# Mutating a nanobody against RimM

Our target is ribosome maturation factor RimM, from Micrococcaceae.

Target sequence: MRLQVARIGKPHGIRGEVTVQVLTDVPDDRFAPGEVLHVIDGPVKTLTVTKSRWNKTILLVDFAEIKDRNMAETFRQAHLEIEVTGEEESASDEWYEHELLDLKVIHDGKQVGVITALRTNPAQDLLVFKDLNGEEVYLPFVDEFVPDVDPEAGTVTITPPAGLLELNQGEEEK

Starting nanobody, numbered sequentially like the target: QVQLVESGGGLVQAGGSLRLSCAASGSISSFLLTGWYRQAPGKQRELVAAINIQGRIKYADSVKGRFTLSRDNAKNTVYLQMNSLKPEDTAVYYCNVLDYGLYWGQGTQVTVSS

Predicted structure:
């Protein structure tokens, strides 16, 4: 199974260092020296981290395969992924999409939908579910709104902001 | 962080109208939910009207037909036009958005006298 951990941004300096848009909650682990990342839509299949550092809120990464700024430009917007095992997926406080797919969404003791996706983002993960009418609902995946996830029972319990679920039954704007 | 600035509250006689405005520091068309909630003394905060990212609008039953939610995406402002006001509409009205978290404005008092 592969998980996205970053998208490569702009070159930084002349030595091939790049900015990355972080897509993981554990960037210090994922971008530690020696880590090998899979490249999606880039000129090579893998990149090996040699060094990473924070410049304020921006993560800067040196890769062994990227020698200069010209080469770094060829990776702009490429996505980086890792390969994970089932044990690694289960050892974290975080949830992976495959663990959540098809779980029943419970609100006030009643099923209100079924999970269809997890949209990951460094600022905020979004839980995506289809309501009983087939409409999509997006909910921030935080403890306030998602107090319980029970894969053995096949359920996710939600406490959404008032009105969020009812809006799909509302009028279109205009 | 999203900042919300409300305006337009005040004192009005029953049967009157007010227009509330909420200016947001982000693009309101990208928020998962944008709307108005109110809290009267001794009551729980309740939804008044909200719009989701798909453009669907929901009104509380108690205000449907009297209140109209609208927005100006170019100004990142959401409006609540309140007509035929009643004393039971007296409350603090809060602008609210759902983005990566739930953000509230400071609230604006609406008082409807008989």
């Amino acid at each position: 199974m592969r998980l996205q951990v970053a998208r490569i941004g702009k070159p930084h300096g002349i030595r091939g260092e790049v900015t990355v848009q972080v897509l993981t909650d554990v960037p210090d682990d994922r971008f530690a020296p020696g880590e090998v990342l899979h490249v999606i839509d880039g000129p090579v299949k893998t990149l090996t981290v040699t060094k990473s550092r924070w410049n304020k809120t921006i993560l800067l990464v040196d890769f062994a395969e990227i020698k200069d700024r010209n080469m770094a430009e060829t990776f702009r917007q490429a996505h980086l992924e890792i390969e994970v095992t089932g044990e690694e997926e289960s050892a974290s406080d975080e949830w992976y999409e495959h663990e959540l797919l098809d779980l029943k969404v419970i609100h006030d003791g009643k099923q209100v939908g079924v999970i269809t996706a997890l949209r990951t983002n460094p600022a905020q993960d979004l839980l995506v579910f289809k309501d009983l009418n087939g409409e999509e609902v997006y909910l921030p995946f935080v403890d306030e709104f998602v107090p319980d996830v029970d894969p053995e029972a096949g359920t996710v319990t939600i406490t959404p902001p008032a009105g969020l679920l009812e809006l799909n039954q509302g009028e279109e704007e205009k | 962080q999203v900042q919300l600035v409300e305006s337009g509250g005040g004192l009005v006689q029953a049967g009157g109208s007010l227009r509330l405005s909420c200016a947001a520091s982000g693009s309101i068309s990208s928020f998962l939910l944008t709307g108005w909630y109110r809290q009267a003394p001794g009551k729980q905060r309740e939804l008044v009207a909200a719009i989701n990212i798909q453009g669907r609008i929901k009104y509380a039953d108690s205000v449907k037909g009297r209140f109209t939610l609208s927005r100006d995406n170019a100004k990142n402002t959401v409006y609540l036009q309140m007509n035929s006001l009643k004393p039971e509409d007296t409350a603090v009205y809060y602008c609210n958005v759902l983005d990566y978290g739930l953000y509230w404005g400071q609230g604006t008092q609406v008082t409807v006298s008989s």

Every structure and binding effect we discuss is computed rather than measured.

## R56→L

We begin in the binder's CDR2, where predicted affinity decreases after R56→L, with the starting design as reference. The arginine forms a salt bridge with target E135, lies against target N168 and hydrogen bonds to its backbone. Leucine can make neither polar interaction, and the variant finds no reliable docking position.

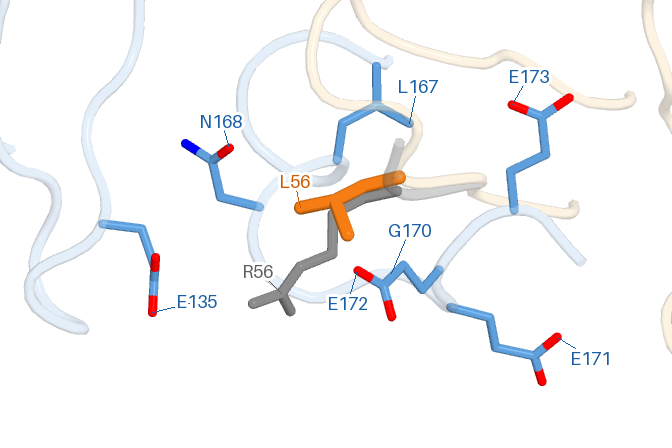
R56→L near target E135 and N168, with the old side chain gray, the new one orange and target residues blue. Here and below, any dashes link polar atoms that lie close in one sampled model; the text follows the consensus of the predictions, so the two can differ.

## R56→M

Versus the starting design, the R56→M candidate is probably the weaker binder. Methionine is long and flexible like arginine, yet the modelled complex is again uncertain. Length alone seems insufficient beside target E135 and N168, which suggests that charge and hydrogen bonding matter here.

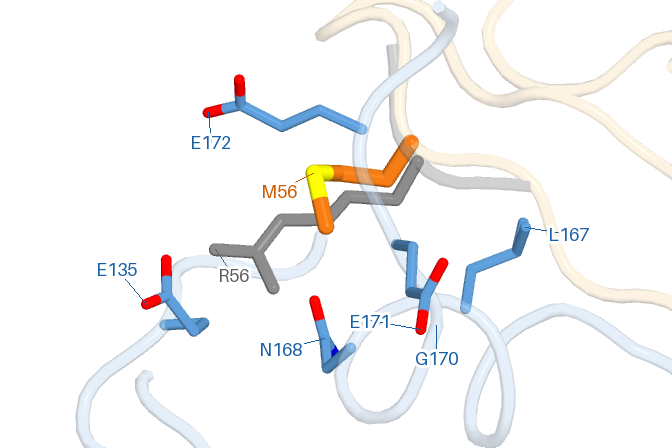
R56→M near target E135 and N168.

## L102→K

In CDR3, L102→K amounts to a predicted setback. The leucine rests on target F145 and P161, and with lysine there is no trustworthy pose to inspect. A charge may be poorly tolerated against that nonpolar surface.

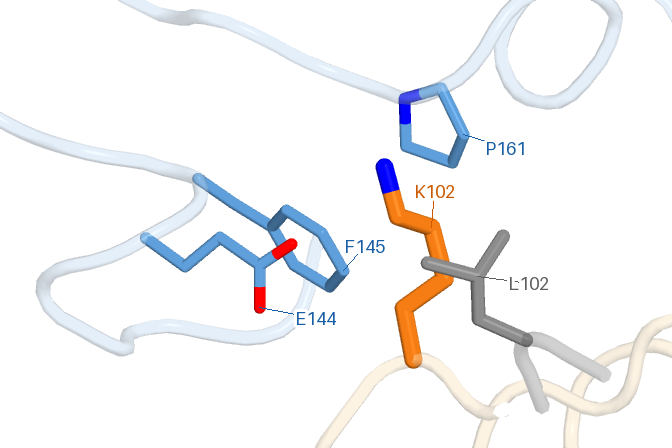
L102→K beside target E144, F145 and P161.

## I51→L

Against the starting design, the CDR2 candidate I51→L roughly ties on predicted affinity. Isoleucine contacts target E173, whereas leucine just grazes target L167, and binder L32 picks up target L126. The exchange appears to be about even, so we keep isoleucine.

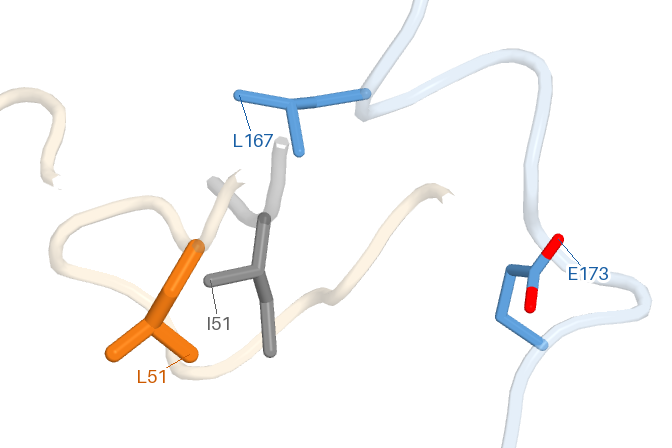
I51→L with target L167 and E173.

## I51→G

Following I51→G, computed affinity decreases. The side chain that meets target E173 is gone, and no dependable pose emerges. Since leucine is tolerated without that contact, I infer that hydrophobic bulk here mainly supports the shape of CDR2.

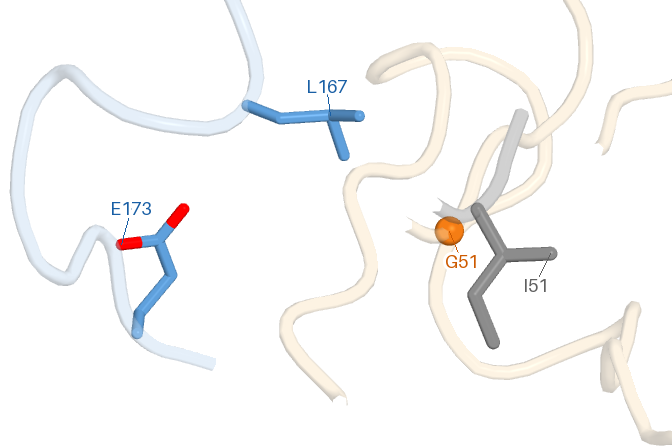
I51→G with target L167 and E173.

## L33→M

Versus the starting design, the CDR1 candidate L33→M is probably a far stronger binder. Both side chains sit against L164 and L167 in a target helix, while binder Q54 now reaches target Y138 and binder Y100 reaches target A123. Unbranched methionine may fit the two leucines more comfortably and let neighbouring loops settle. This becomes the best design so far.

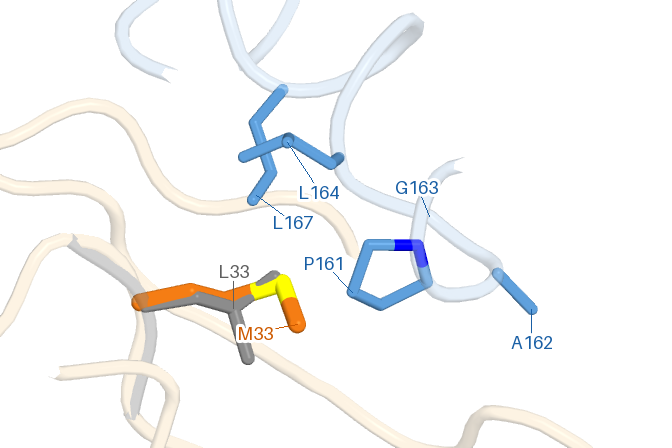
L33→M beside target L164 and L167.

## S29→L

Also in CDR1, S29→L is a predicted setback. Serine has no steady contact with the target, and leucine only brushes target A123. Perhaps we are exposing a greasy side chain for little return, but the contacts do not really explain the loss.

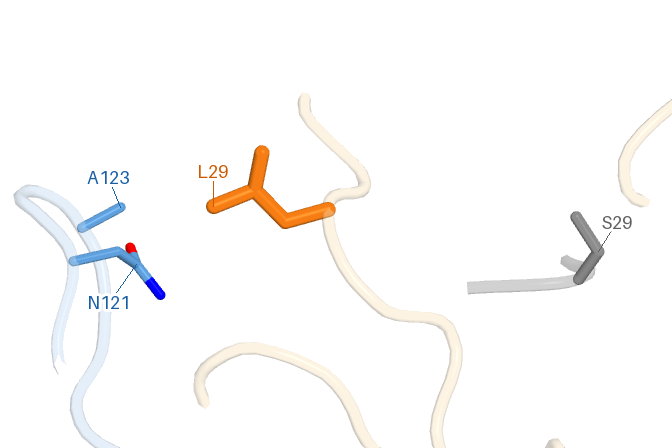
S29→L near target N121 and A123.

## A50→I, R56→G and D99→K

Against the best design so far, the candidate with A50→I, R56→G and D99→K loses heavily on predicted affinity. Binder I50 adds target G163 to its contact with L167, and K99 in CDR3 makes a backbone hydrogen bond to target Q124. But glycine gives up arginine's salt bridges, here to target E135 and E172. The pose shifts, separating binder M33 from target L164. Losing R56 is a plausible cause given the earlier substitutions, though we cannot isolate it.

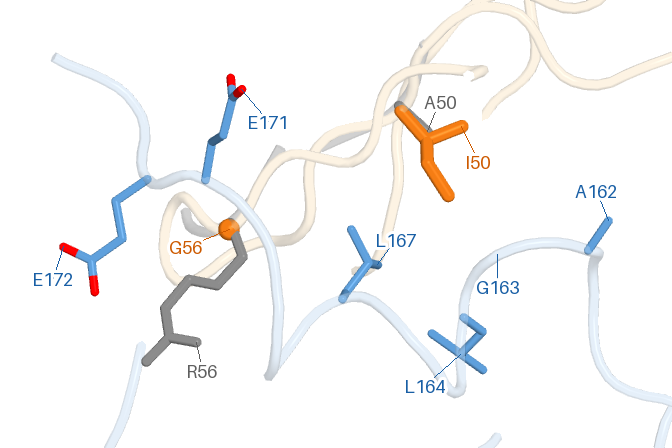
R56→G and A50→I near target G163, L167, E171 and E172.

## N52→S and L102→P

Following N52→S and L102→P, predicted affinity falls sharply. In CDR2, serine still touches target L167 but lacks asparagine's hydrogen bond to target N168. Proline meets target F145 where leucine met P161, and it may constrain the CDR3 backbone. Binder A50 and Q54 also lose contacts, and either mutation could be responsible.

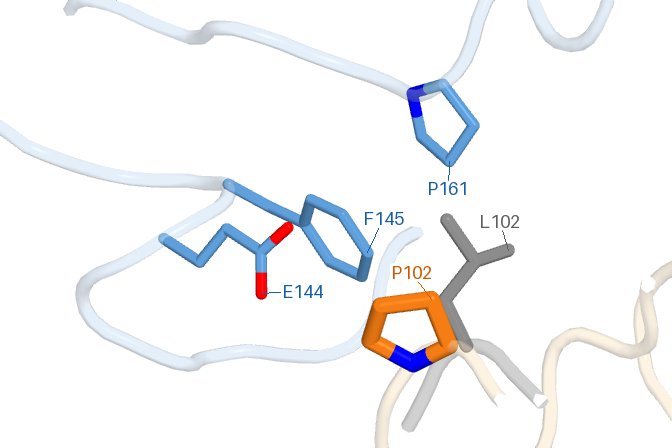
L102→P beside target F145 and P161.

## I57→L and D99→W

Versus the best design so far, the I57→L and D99→W candidate is probably a much weaker binder. In CDR2, leucine preserves both the backbone hydrogen bond to target E171 and the contact with E173. Tryptophan only skims target Q124 and P140, hardly more than aspartate does. Its large ring may be left exposed, but these contacts leave the size of the drop unexplained.

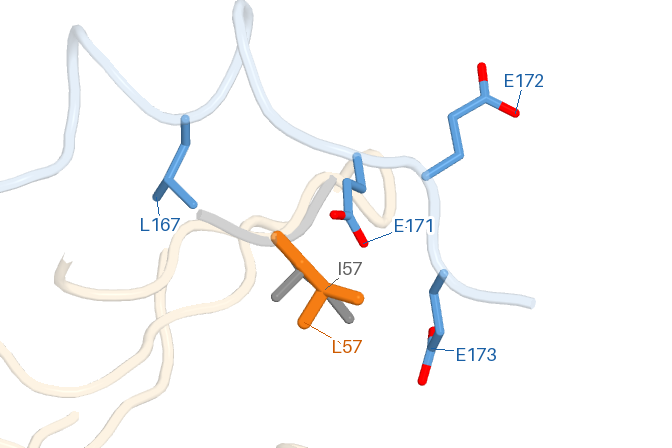
I57→L beside target E171 and E173.

## M33→L, G101→S and L102→D

Together, M33→L, G101→S and L102→D are a major predicted setback. The model cannot place this candidate convincingly. We lose the favoured methionine at target L164 and L167, replace a CDR3 glycine that has no steady contact, and put a charge where leucine meets target P161. The reversion and the charge are both reasonable suspects.

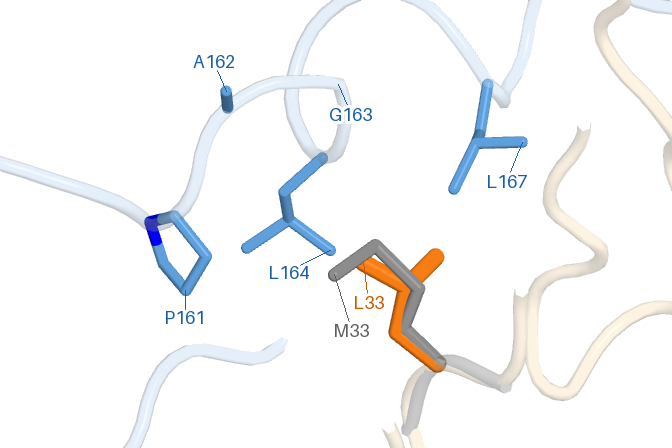
M33→L near target L164 and L167, with the variant laid onto the earlier pose.

## N52→G and K58→T

Against the best design so far, the CDR2 candidate with N52→G and K58→T wins on predicted affinity. Glycine surrenders the hydrogen bond to target N168 and scarcely reaches L167. Threonine contacts target E166 as well as L167, and binder M33 gains target G163, although binder A50 and Q54 lose contacts. Smaller side chains may let the target helix sit closer. We cannot divide the credit, and we carry both forward.

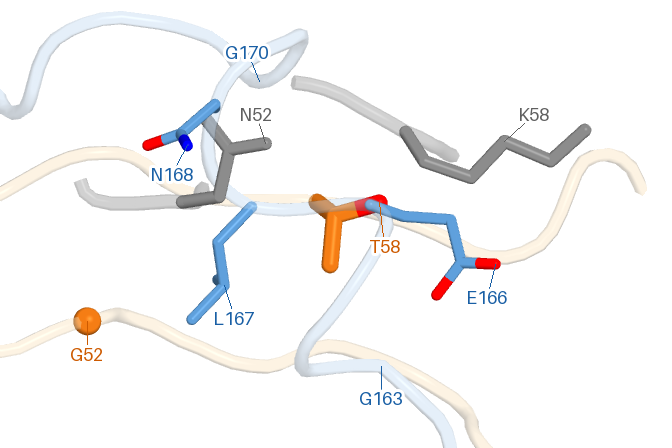
K58→T and N52→G near target E166, L167 and N168.

## M33→L and D99→Y

With M33→L and D99→Y, computed affinity drops steeply from the new best design. Leucine keeps target G163, L164 and L167 but misses P161, which methionine now reaches. Tyrosine, like aspartate, only grazes target P140. The result fits a preference for methionine, although the tyrosine may contribute too.

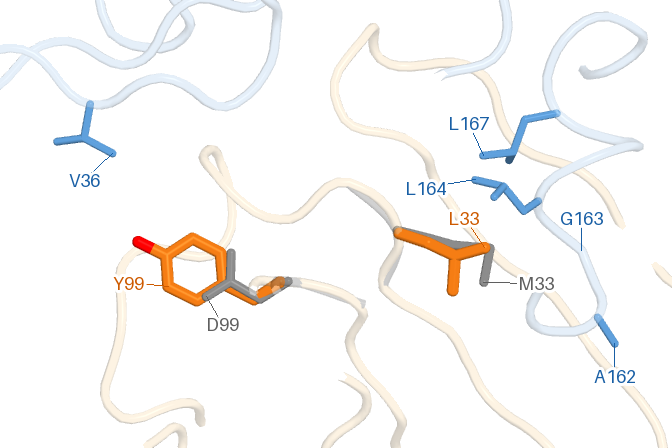
M33→L and D99→Y, with target G163, L164 and L167.

## G52→S and L98→V

Versus the best design so far, the G52→S and L98→V candidate is probably far weaker. In CDR3, L98 spans target P140, F145, P161 and L164, and the shorter valine reaches only the prolines. Serine presses on target L167, while binder M33 and T58 lose some of their hold around the helix. An underfilled hydrophobic patch and crowding at binder position 52 could both outweigh the contacts that binder Y100 gains.

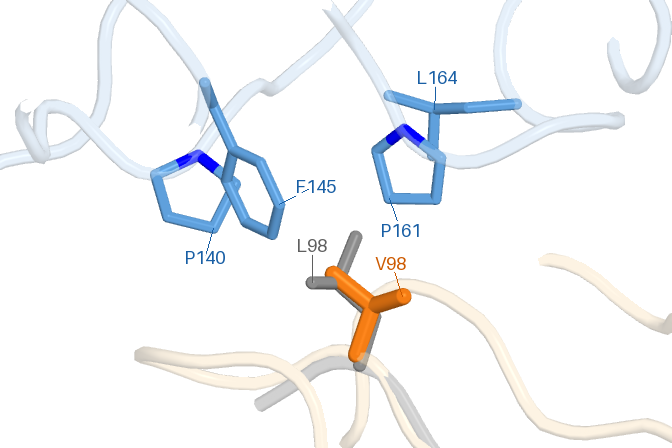
L98→V among target P140, F145, P161 and L164.

## L32→M and M33→L

In CDR1, L32→M with M33→L is a large predicted setback. M32 adds target L126 to the existing P140 contact, but L33 misses target P161 and L167. Moving the methionine one place along evidently does not replace what it seems to do at the helix.

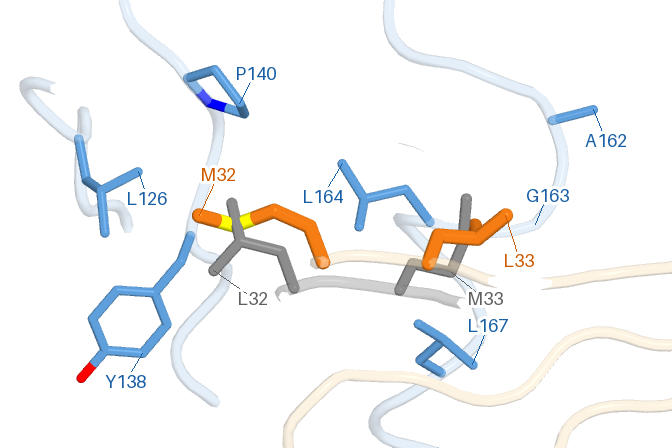
M33→L and L32→M near target L126, P140, L164 and L167.

## Q54→N, G55→R and L102→Q

Against the best design so far, the candidate with Q54→N, G55→R and L102→Q wins on predicted affinity. In CDR2, N54 trades a faint contact with target Y138 for a hydrogen bond to N168. R55 retains the backbone hydrogen bond to target E173, and its charge may suit that acidic stretch, though it shows no salt bridge. Q102 still lies on target F145 and P161, so a neutral polar residue appears acceptable there.

Elsewhere, binder L47, T58 and Y100 gain target A162, G163 and N121 respectively, while M33 loses P161. We keep all three mutations without knowing which helps most.

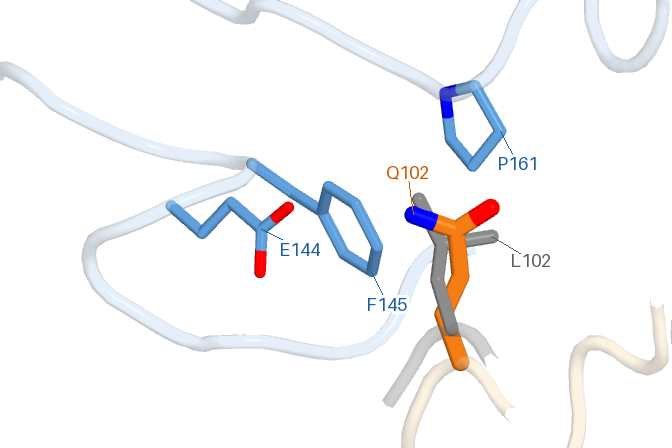
L102→Q beside target F145 and P161.

## G52→N, R55→G and T58→L

After G52→N, R55→G and T58→L, predicted affinity decreases greatly. Asparagine recovers its hydrogen bond to target N168, and glycine keeps the backbone bond to target E173. However, binder L58, M33 and L47 all lack the earlier contact with target G163. Added bulk may hold the helix away, a cost that even a new salt bridge from binder D99 to target K56 apparently cannot repay.

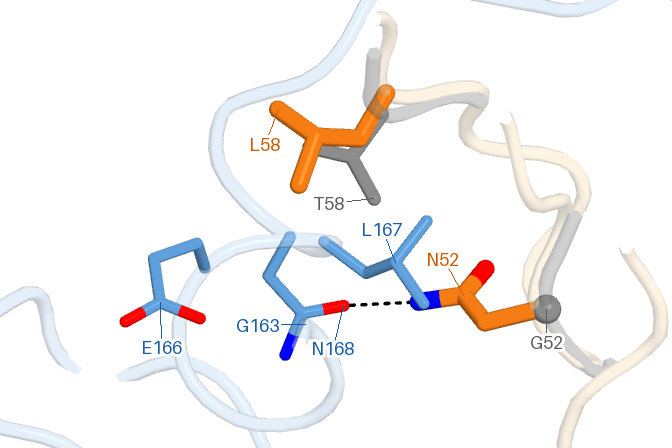
T58→L and G52→N near target G163, L167 and N168.

## G52→Q

Versus the best design so far, the G52→Q candidate is probably a much weaker binder. Glutamine makes fuller contact with target L167, but binder R56 loses its salt bridge to target E135 and shifts its hydrogen bond from the backbone of N168 to that of G170. Binder L47 also leaves target G163. Because this mutation stands alone, it is our clearest sign that bulk at position 52 disturbs the surrounding interface.

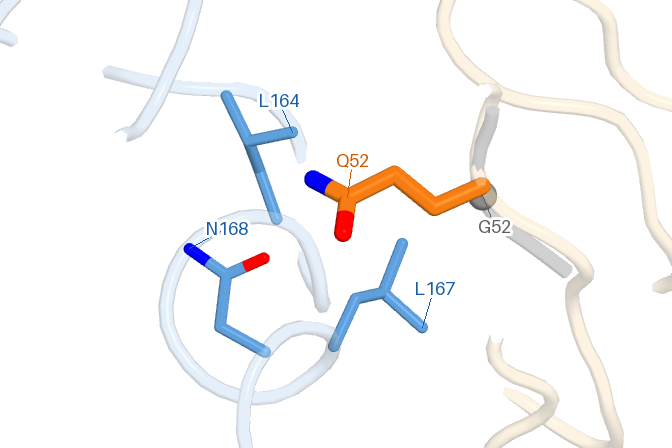
G52→Q beside target L164, L167 and N168.

## The resulting design

The best design overall carries L33→M, N52→G, Q54→N, G55→R, K58→T and L102→Q. It is predicted to bind far better than the start, with a confidently modelled interface.

Final sequence: QVQLVESGGGLVQAGGSLRLSCAASGSISSFLMTGWYRQAPGKQRELVAAIGINRRITYADSVKGRFTLSRDNAKNTVYLQMNSLKPEDTAVYYCNVLDYGQYWGQGTQVTVSS

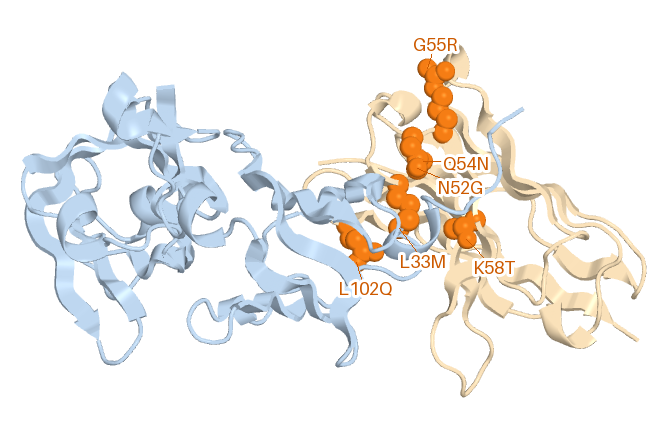
The final complex, with the target pale blue, the binder pale orange and side chains that differ from the start as orange spheres.

## What RimM wants from a binder

The predictions favour a close hydrophobic fit around target L164 and L167 and the neighbouring P140, F145 and P161. On the binder, that means methionine at 33 and probably a full leucine at 98, supported by L32 and by framework Y37 and L47 against target A162. At 102, leucine or neutral glutamine appears to serve, while Y100 lies along the target loop from N121 to Q124.

Toward the target's acidic tail, they favour arginine at binder 56 for target E135 and N168, backbone hydrogen bonds from binder 55 and 57, and the salt bridge from framework R71 to target E173. Binder 51 seems to need hydrophobic bulk and 52 is best left as glycine. N54, R55 and T58 are supported only as parts of combinations.

The predictions argue against removing R56, returning to leucine at 33, enlarging 52, charging 102 or putting leucine at 29. Aromatic residues at 99 also fare poorly, though always alongside other mutations. Above all, an extra contact seems to be worth little if it displaces those already holding the interface together.